Side-chain swaps in a nanobody against a gene transfer agent-like protein

The target, a gene transfer agent-like protein from Nitrobacteraceae: MSAAHTAFFGDAEYTFRLTPALIVELEQKCGPIGLICHRVFNRQFAQSDISETIRLGLIGGGTDPKRAASLIAAYVADRPFAETWPIAAKTLERAWFGAPTHEEAKTT

The starting nanobody, numbered sequentially along its chain: EVQLVESGGGLVQAGESLRLSCAASGSLAGFDQLGWYRQPPGKQREGVAAINGVGVLMYAESVKGRFAISKANAKNTVYLQMNSLRPEDTAVYYCKVDKGFYDYWGQGTQVTVSS

This is the structural model for those sequences.
């Protein structure tokens, strides 16, 4: 199971996950996954590297494709990259490194 | 790394206000997101408010206009001002920090709003 990133985005908390099938779809739009990661991590990205990563991440995280497209229009398409880049970067980071070390230090 | 301690919860009447604090005992430099989440009784945890690393504020629809998130850099502390509280705001409130490869969570503080 590919690792996920969970964060507040736009109007709610969402899960972003690039499944193997969604990575293939991302590659059809943006080229090889290794180059996408390189561009995004080094701030050398194209606009579509950001928007498609977030859109497909939302879908892989369980968001309906039509809703994901609406979220991109509302919260990515005309927004500063300082807002959107971290979401895309973290989504790709999970795909690259897998699940982070989780700290579930919930004490009452 | 980063340890988070929430405070400010308690029992209040509907219409009253509370301010939650989340003190960090570690550097928040380079954070990707700071946020407040809540888990109502018997329900899944849900996002309430967040601030990203460049200062953009985001709110759940159910709290817009009533809640305000802020950060005091000098105090390394994140706040949630909760006004016009309603019984449905009753939940355990958690602070979360996304930084680097890790997500950090506080232990939670109980907020109970009676009618």
């Amino acid at each position: 199971m590919s690792a996920a990133h969970t964060a507040f985005f736009g109007d709610a908390e969402y899960t972003f996950r690039l499944t193997p099938a969604l990575i293939v779809e991302l590659e059809q739009k943006c080229g090889p996954i290794g180059l996408i990661c390189h561009r995004v991590f080094n701030r050398q990205f194209a606009q579509s590297d950001i928007s498609e990563t977030i859109r497909l991440g939302l879908i892989g995280g369980g968001t309906d494709p039509k809703r994901a497209a609406s979220l991109i229009a509302a919260y990515v398409a005309d927004r500063p990259f300082a807002e959107t880049w971290p979401i895309a970067a973290k989504t790709l980071e999970r795909a690259w490194f897998g699940a982070p070390t989780h700290e579930e230090a919930k004490t009452t | 790394e980063v340890q988070l301690v929430e405070s400010g919860g308690g029992l209040v009447q509907a219409g009253e206000s509370l301010r939650l604090s989340c003190a960090a005992s570690g550097s928040l430099a380079g954070f990707d997101q700071l946020g407040w989440y809540r888990q109502p009784p018997g329900k899944q945890r849900e996002g309430v408010a967040a601030i990203n690393g460049v200062g953009v504020l985001m709110y759940a629809e159910s709290v817009k206009g009533r809640f305000a998130i802020s950060k005091a850099n000098a105090k390394n502390t994140v706040y949630l001002q909760m006004n016009s509280l309603r019984p449905e705001d009753t939940a355990v409130y958690y602070c979360k920090v996304d930084k680097g490869f890790y997500d950090y969570w506080g232990q939670g503080t109980q907020v109970t709003v009676s009618s």

On the target, the site spans strands and loops from Ala4 to Glu13 and a mostly helical stretch from Ala82 to Thr107. The nanobody meets it with all three CDRs and some framework. Every structure and binding outcome here comes from computation, not experiment. Each design is compared with the parent sequence, meaning the best so far, and its swaps are dropped unless stated otherwise.

1. The first swap is phenylalanine 101 to valine, in CDR3, where the ring rests against target Glu93, Phe97 and Pro100. Relative to the parent sequence, predicted binding is worse. Val101 keeps Glu93 and makes a backbone hydrogen bond to target Arg94, but it seems too short to cover the nonpolar patch at Phe97 and Pro100.

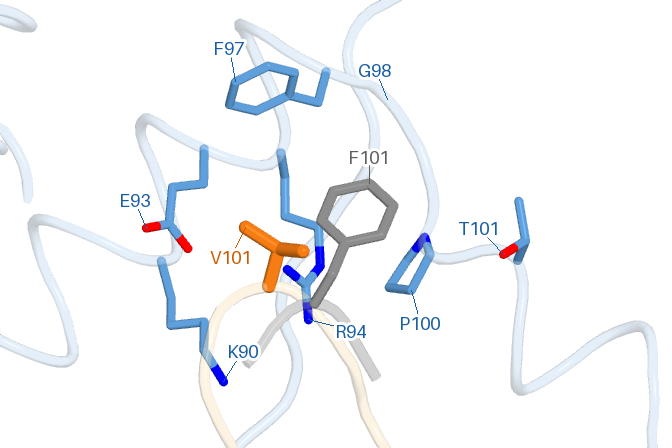
Phenylalanine 101 to valine near target Glu93, Phe97 and Pro100, with the old side chain gray, the new one orange and target residues blue. Dashes in these pictures mark polar contacts in a single prediction; a bond that most other predictions lack is treated as absent in the text.

2. Two CDR3 swaps come together: tyrosine 102 to glutamine and aspartate 103 to glutamate. Tyr102 grazes target Thr101, while Asp103 forms a salt bridge with target Arg94. Once introduced, they have little effect on predicted binding. The new glutamate pairs with both Lys90 and Arg94 of the target. The pose shifts, so binder Phe101 gains packing while framework Tyr37 loses target Glu13, and these changes may cancel.

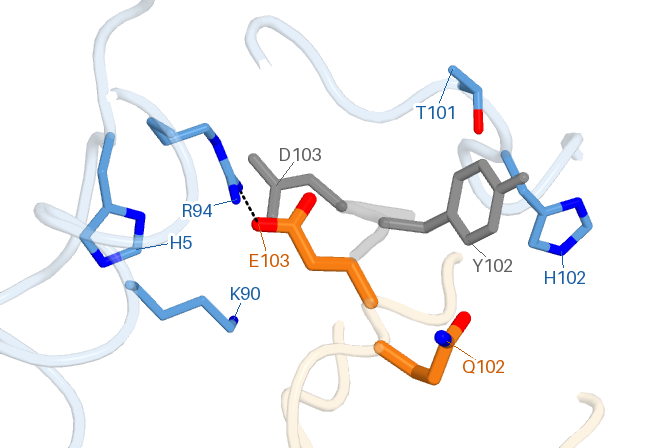
Tyrosine 102 to glutamine and aspartate 103 to glutamate, with target Lys90, Arg94 and Thr101.

3. Aspartate 98 to phenylalanine replaces a CDR3 residue that only brushes target His5, Ala7 and Lys90. The predicted interface is poorer than the parent's. The ring does pack against His5 and Lys90, but that may not repay the loss of a negative charge near the lysine.

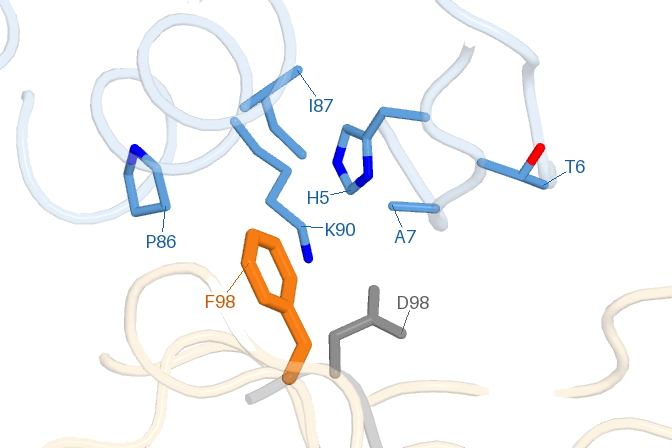
Aspartate 98 to phenylalanine among target His5, Ala7 and Lys90.

4. This design combines aspartate 32 to glutamate in CDR1 with valine 56 to leucine and methionine 58 to aspartate in CDR2. Asp32 lightly contacts target Pro86 and Lys90, Val56 skims Glu83, and Met58 lies against Phe8 and Phe9. Modelled with the target, the variant is a far weaker binder, with no reliable placement. A charge against the two rings is a plausible cause, though no swap is isolated.

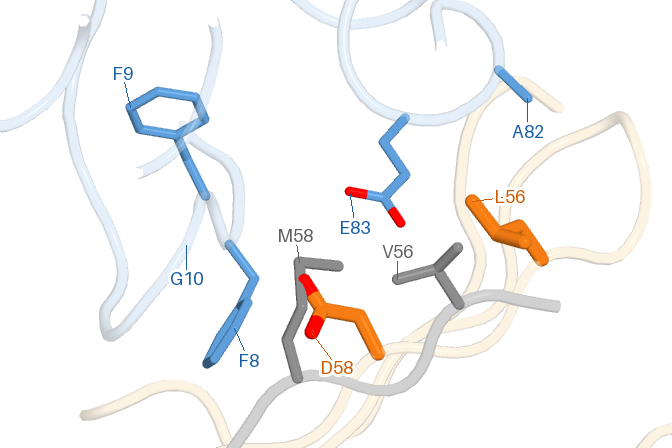
Methionine 58 to aspartate and valine 56 to leucine, with target Phe8, Phe9 and Glu83.

5. Next are glutamine 33 to methionine, valine 54 to methionine and lysine 99 to aspartate, one per CDR. Gln33 packs against target Phe8 and hydrogen-bonds to its backbone, Val54 sits on target Ala82, and Lys99 hardly reaches target Lys90. With these swaps, the binder is predicted to hold much less tightly, and its position is uncertain. Methionine cannot reproduce the glutamine's hydrogen bond, which may be part of the cost.

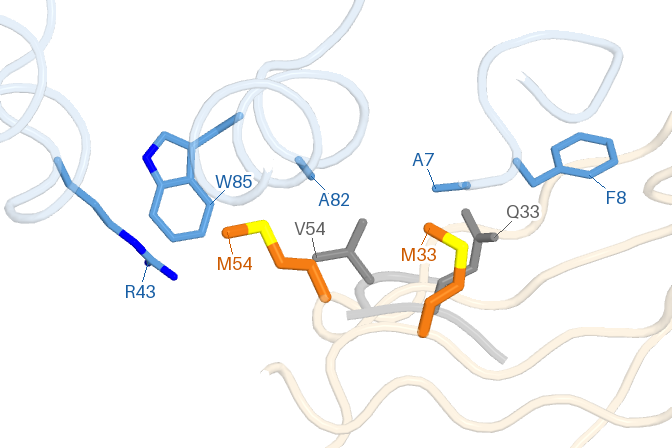
Glutamine 33 to methionine and valine 54 to methionine beside target Phe8 and Ala82.

6. Tyrosine 102 to threonine removes the CDR3 ring that grazes target Thr101. The computed effect is negligible. The threonine makes only glancing contact with target Lys90 and His102, while binder Phe101 picks up target Phe41 and Ala89. As with glutamine earlier, position 102 seems to contribute little in this parent.

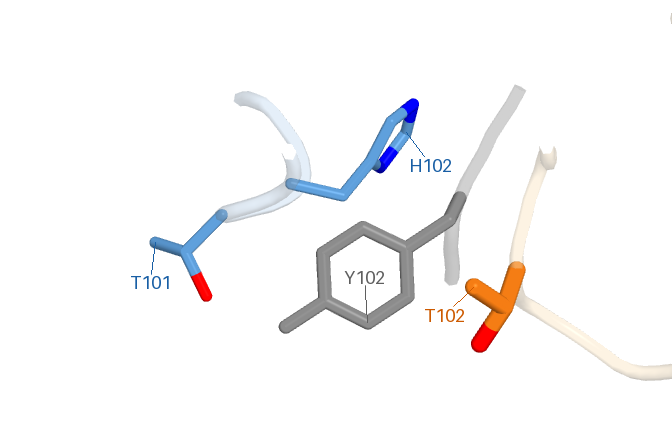
Tyrosine 102 to threonine near target Thr101 and His102.

7. Aspartate 103 to tyrosine exchanges the CDR3 acid that pairs with target Arg94 for an aromatic ring. Relative to the parent sequence, predicted binding is far better, and this becomes the new parent. Tyr103 hydrogen-bonds to target His5, Arg94 and the Thr6 backbone, and packs against target Glu103. Elsewhere, binder Asp32 and Asp98 engage target Lys90, and Tyr102 settles on target Pro100. A long ring with a polar tip probably ties the strand and helical parts of the site together as neither acid could.

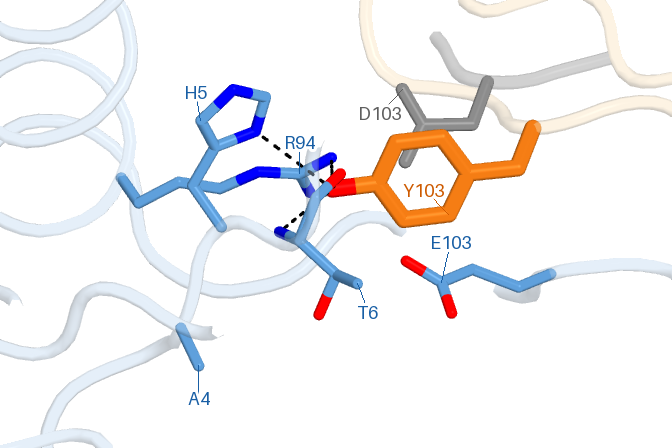
Aspartate 103 to tyrosine among target His5, Thr6, Arg94 and Glu103.

8. Here the swaps are glutamine 33 to phenylalanine, methionine 58 to tryptophan and phenylalanine 101 to methionine. Gln33 and Met58 both contact target Phe8, and Phe101 covers target Glu93, Phe97 and Pro100. Together they severely impair predicted binding, leaving no trustworthy pose. Crowding around Phe8, the lost Gln33 hydrogen bond and the missing ring at 101 could each contribute.

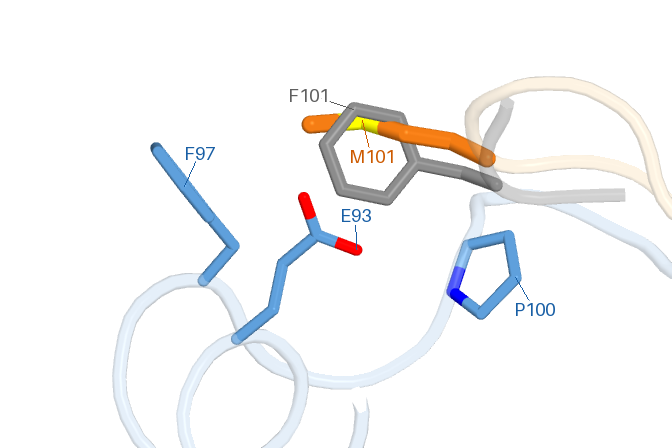
Phenylalanine 101 to methionine, overlaid on the parent's pose, with target Glu93, Phe97 and Pro100.

9. In CDR2, asparagine 52 to phenylalanine accompanies tyrosine 59 to histidine. Asn52 hydrogen-bonds to the backbone of target Ala82, and Tyr59 just reaches target Phe8, Gly10 and Asp11. The expected interface is far poorer, and the model finds no convincing arrangement. A rigid ring may fit badly at 52, but the histidine could also be responsible.

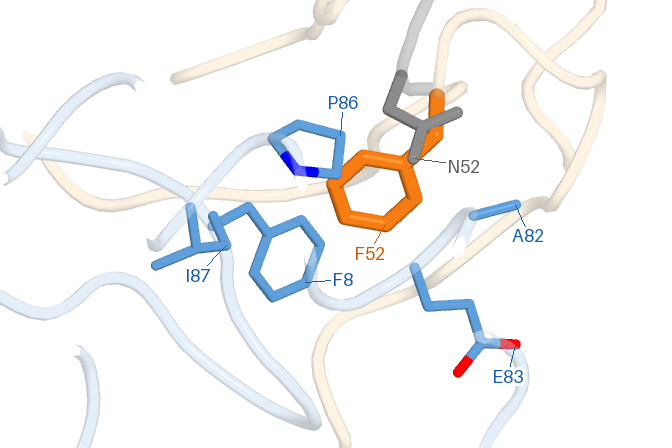
Asparagine 52 to phenylalanine near target Phe8, Ala82 and Glu83.

10. Asparagine 52 to aspartate and phenylalanine 101 to tryptophan alter the residues facing target Ala82 and the Phe97 patch, respectively. The modelled variant seems a weaker binder. Trp101 retains the same packing partners, whereas Asp52 loses the backbone hydrogen bond and sits loosely by target Glu83. Repulsion between those acids is a reasonable guess, without clearing the larger ring.

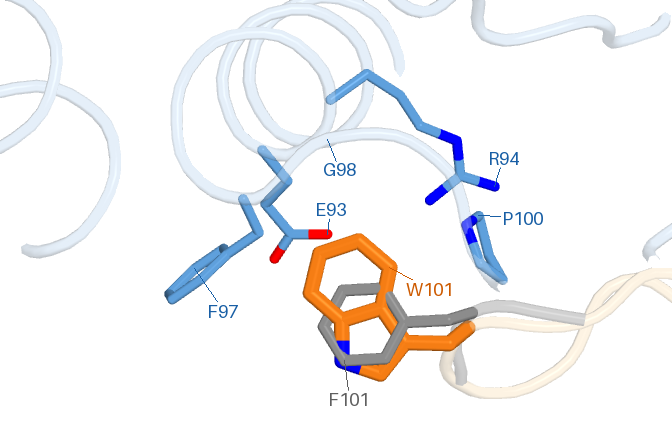
Phenylalanine 101 to tryptophan beside target Glu93, Phe97 and Pro100.

11. Tyrosine 59 to arginine changes the CDR2 residue at the fringe of target Phe8, Gly10 and Asp11. With it, the binder appears in the model to bind less tightly. Arginine makes the same faint contacts, so they do not explain the drop.

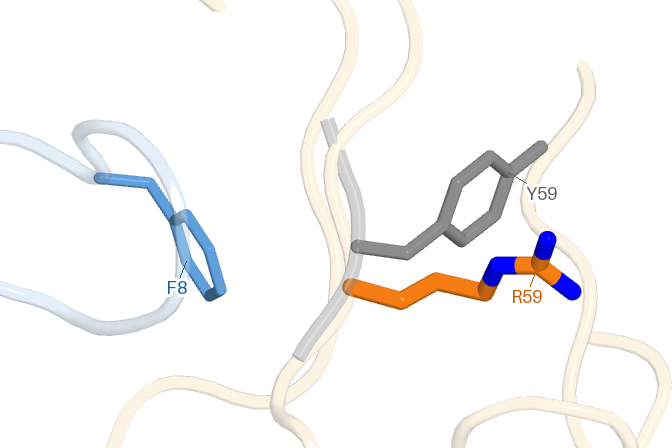
Tyrosine 59 to arginine near target Phe8.

12. Asparagine 52 to tyrosine is paired with tyrosine 103 to arginine. Asn52 bonds to the target's Ala82 backbone, and Tyr103 to its His5, Thr6 and Arg94. The computed effect is strongly detrimental, with no dependable pose. Arginine would put a positive charge near Arg94, and position 52 again receives a ring; either might be enough.

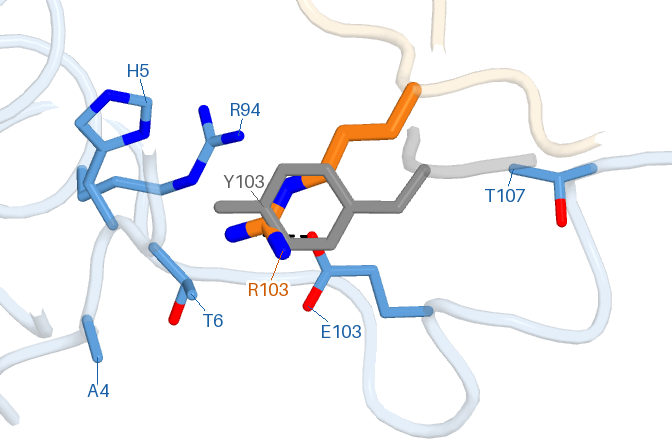
Tyrosine 103 to arginine among target His5, Thr6 and Arg94.

13. Glutamine 33 to tryptophan and phenylalanine 101 to tyrosine enlarge the residues contacting target Phe8 and the Phe97 patch. Relative to the parent sequence, predicted binding is far worse, and the binder cannot be placed with confidence. Losing the Gln33 hydrogen bond for a bulky ring looks more disruptive than adding a hydroxyl at 101, though that is an inference.

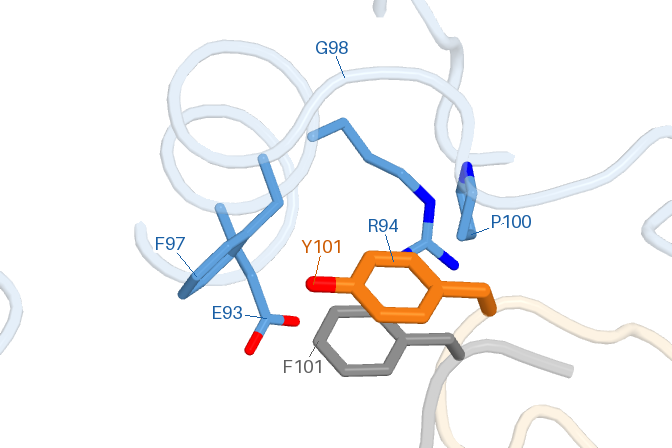
Phenylalanine 101 to tyrosine beside target Glu93, Phe97 and Pro100.

14. This design has leucine 34 to isoleucine, asparagine 52 to leucine and methionine 58 to glutamine. Leu34 in CDR1 has no consistent target contact, Asn52 bonds to the target's Ala82 backbone, and Met58 rests on target Phe8. The swaps improve predicted binding, and all three pass into the parent sequence. Ile34 stays out of the interface, and Leu52 packs against target Glu83. Gln58 keeps Phe8 while adding packing and a backbone hydrogen bond at target Gly10. Its neutral amide plausibly suits an exposed backbone, but the credit cannot be divided.

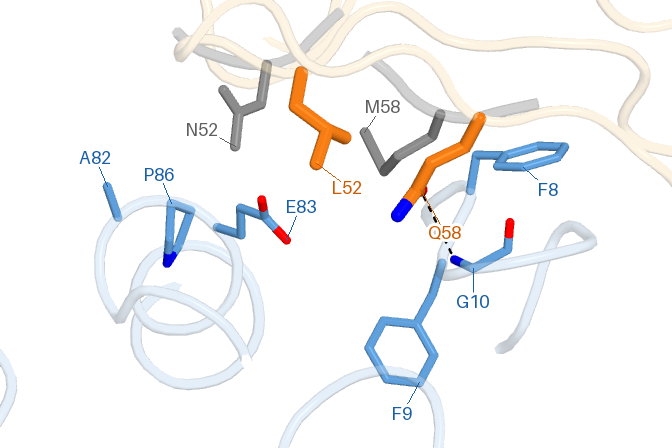
Methionine 58 to glutamine and asparagine 52 to leucine, with target Phe8, Gly10 and Glu83.

15. Valine 56 to alanine comes with leucine 57 to threonine, both in CDR2. Val56 now packs against target Glu83, while Leu57 makes no lasting contact. The predicted interface is better, and this design becomes the parent. Ala56 still meets Glu83, and Thr57 stays clear of the target. The contacts offer no explanation, though smaller side chains might let the loop sit more comfortably.

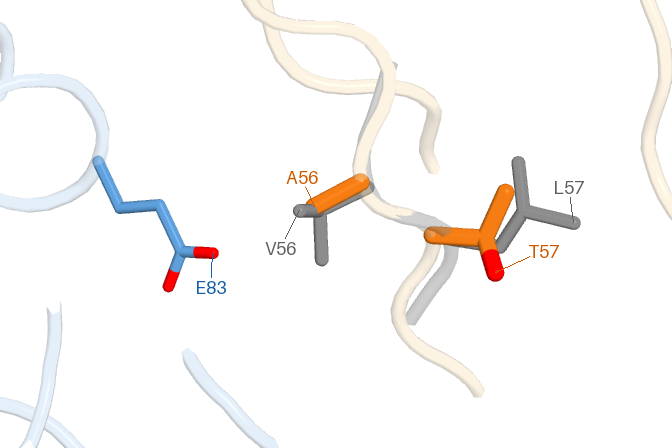
Valine 56 to alanine and leucine 57 to threonine near target Glu83.

16. Three CDR2 swaps follow: leucine 52 to phenylalanine, valine 54 to proline and alanine 56 to tryptophan. Leu52 and Ala56 contact target Glu83, and Val54 contacts target Ala82. In the modelled complex, the variant is a much weaker binder. Trp56 covers both target residues, but Phe52 only grazes target Phe8 and Pro54 loses steady contact. Binder Tyr37 also loses a hydrogen bond to the Phe8 backbone. Despite new contacts from binder Gln33 and Lys96, the bulkier, stiffer loop probably seats poorly.

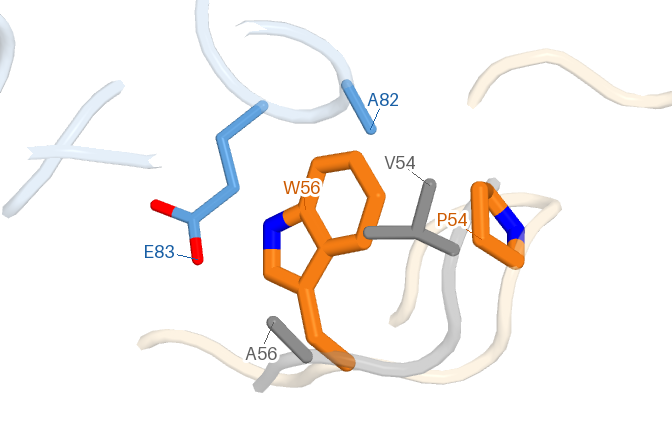
Alanine 56 to tryptophan and valine 54 to proline beside target Ala82 and Glu83.

17. Alanine 50 to phenylalanine changes a CDR2 residue lying directly against target Phe8. With this swap, the binder is expected to bind far less tightly, and no credible pose emerges. The small alanine probably leaves room for the target's ring, which a second ring would displace.

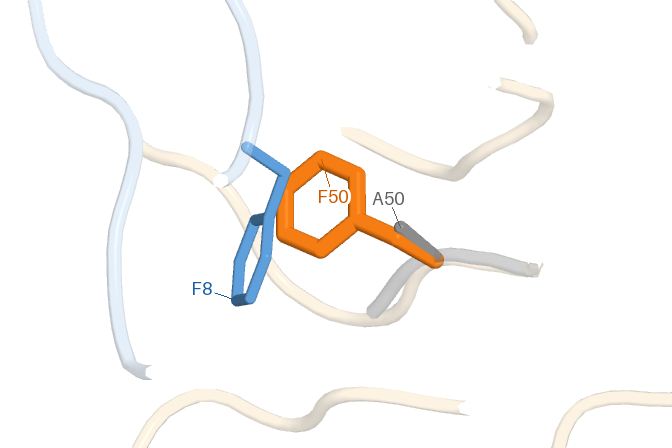
Alanine 50 to phenylalanine, overlaid on the parent's pose, with target Phe8.

18. Glutamine 58 to glutamate joins tyrosine 103 to histidine. Gln58 contacts target Phe8 and Gly10, while Tyr103 now packs on target His5 and hydrogen-bonds to it and the Thr6 backbone. The predicted effect is very harmful, and the binding mode is unresolved. Glutamate lacks the amide's hydrogen-bond donor and histidine has less reach than tyrosine, so both contacts may suffer.

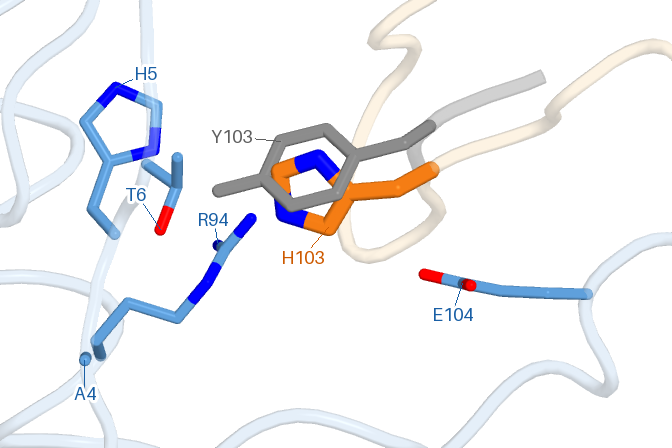
Tyrosine 103 to histidine near target His5, Thr6 and Arg94.

Design 15 is the best overall, with a confidently modelled interface and far better predicted binding than the start. It carries Ile34, Leu52, Ala56, Thr57, Gln58 and Tyr103.

Its sequence: EVQLVESGGGLVQAGESLRLSCAASGSLAGFDQIGWYRQPPGKQREGVAAILGVGATQYAESVKGRFAISKANAKNTVYLQMNSLRPEDTAVYYCKVDKGFYYYWGQGTQVTVSS

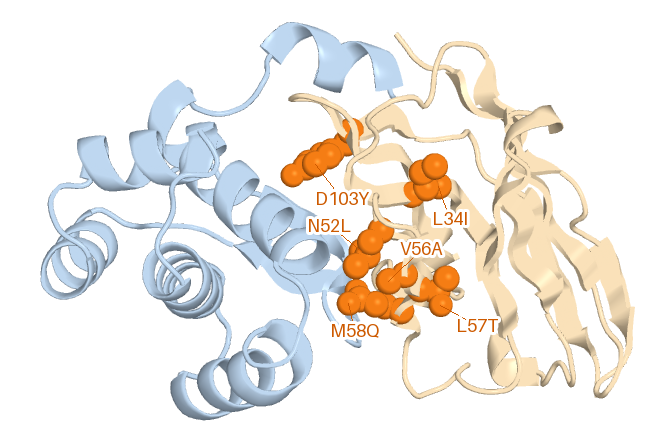
The whole final complex, with the target pale blue, the binder pale orange and side chains that differ from the start as orange spheres.

For this target, the predictions favor making room for Phe8 and hydrogen-bonding to the backbone around it. On the binder, that means a small Ala50, neutral amides at Gln33 and Gln58, and Tyr37 and Lys96 bonding to the backbone of target Phe8 and Thr6. Framework Arg45 adds a salt bridge to target Glu13. Opposite target Ala82 and Glu83, modest aliphatic side chains are favored: Leu52, Val54 and Ala56.

In CDR3, the predictions favor tyrosine over an acid at 103, reaching target His5 and Thr6, and phenylalanine at 101 against target Glu93 and Phe97. Binder Asp32 and Asp98 complement target Lys90.

The clearest things to avoid, each tested alone, are a ring at 50 or 98, valine at 101 and arginine at 59. Replacing Gln33, putting an aromatic at 52 or an acid at 52 or 58, and using arginine or histidine at 103 also accompany weaker predicted binding, but only in combined swaps, so those warnings are less certain.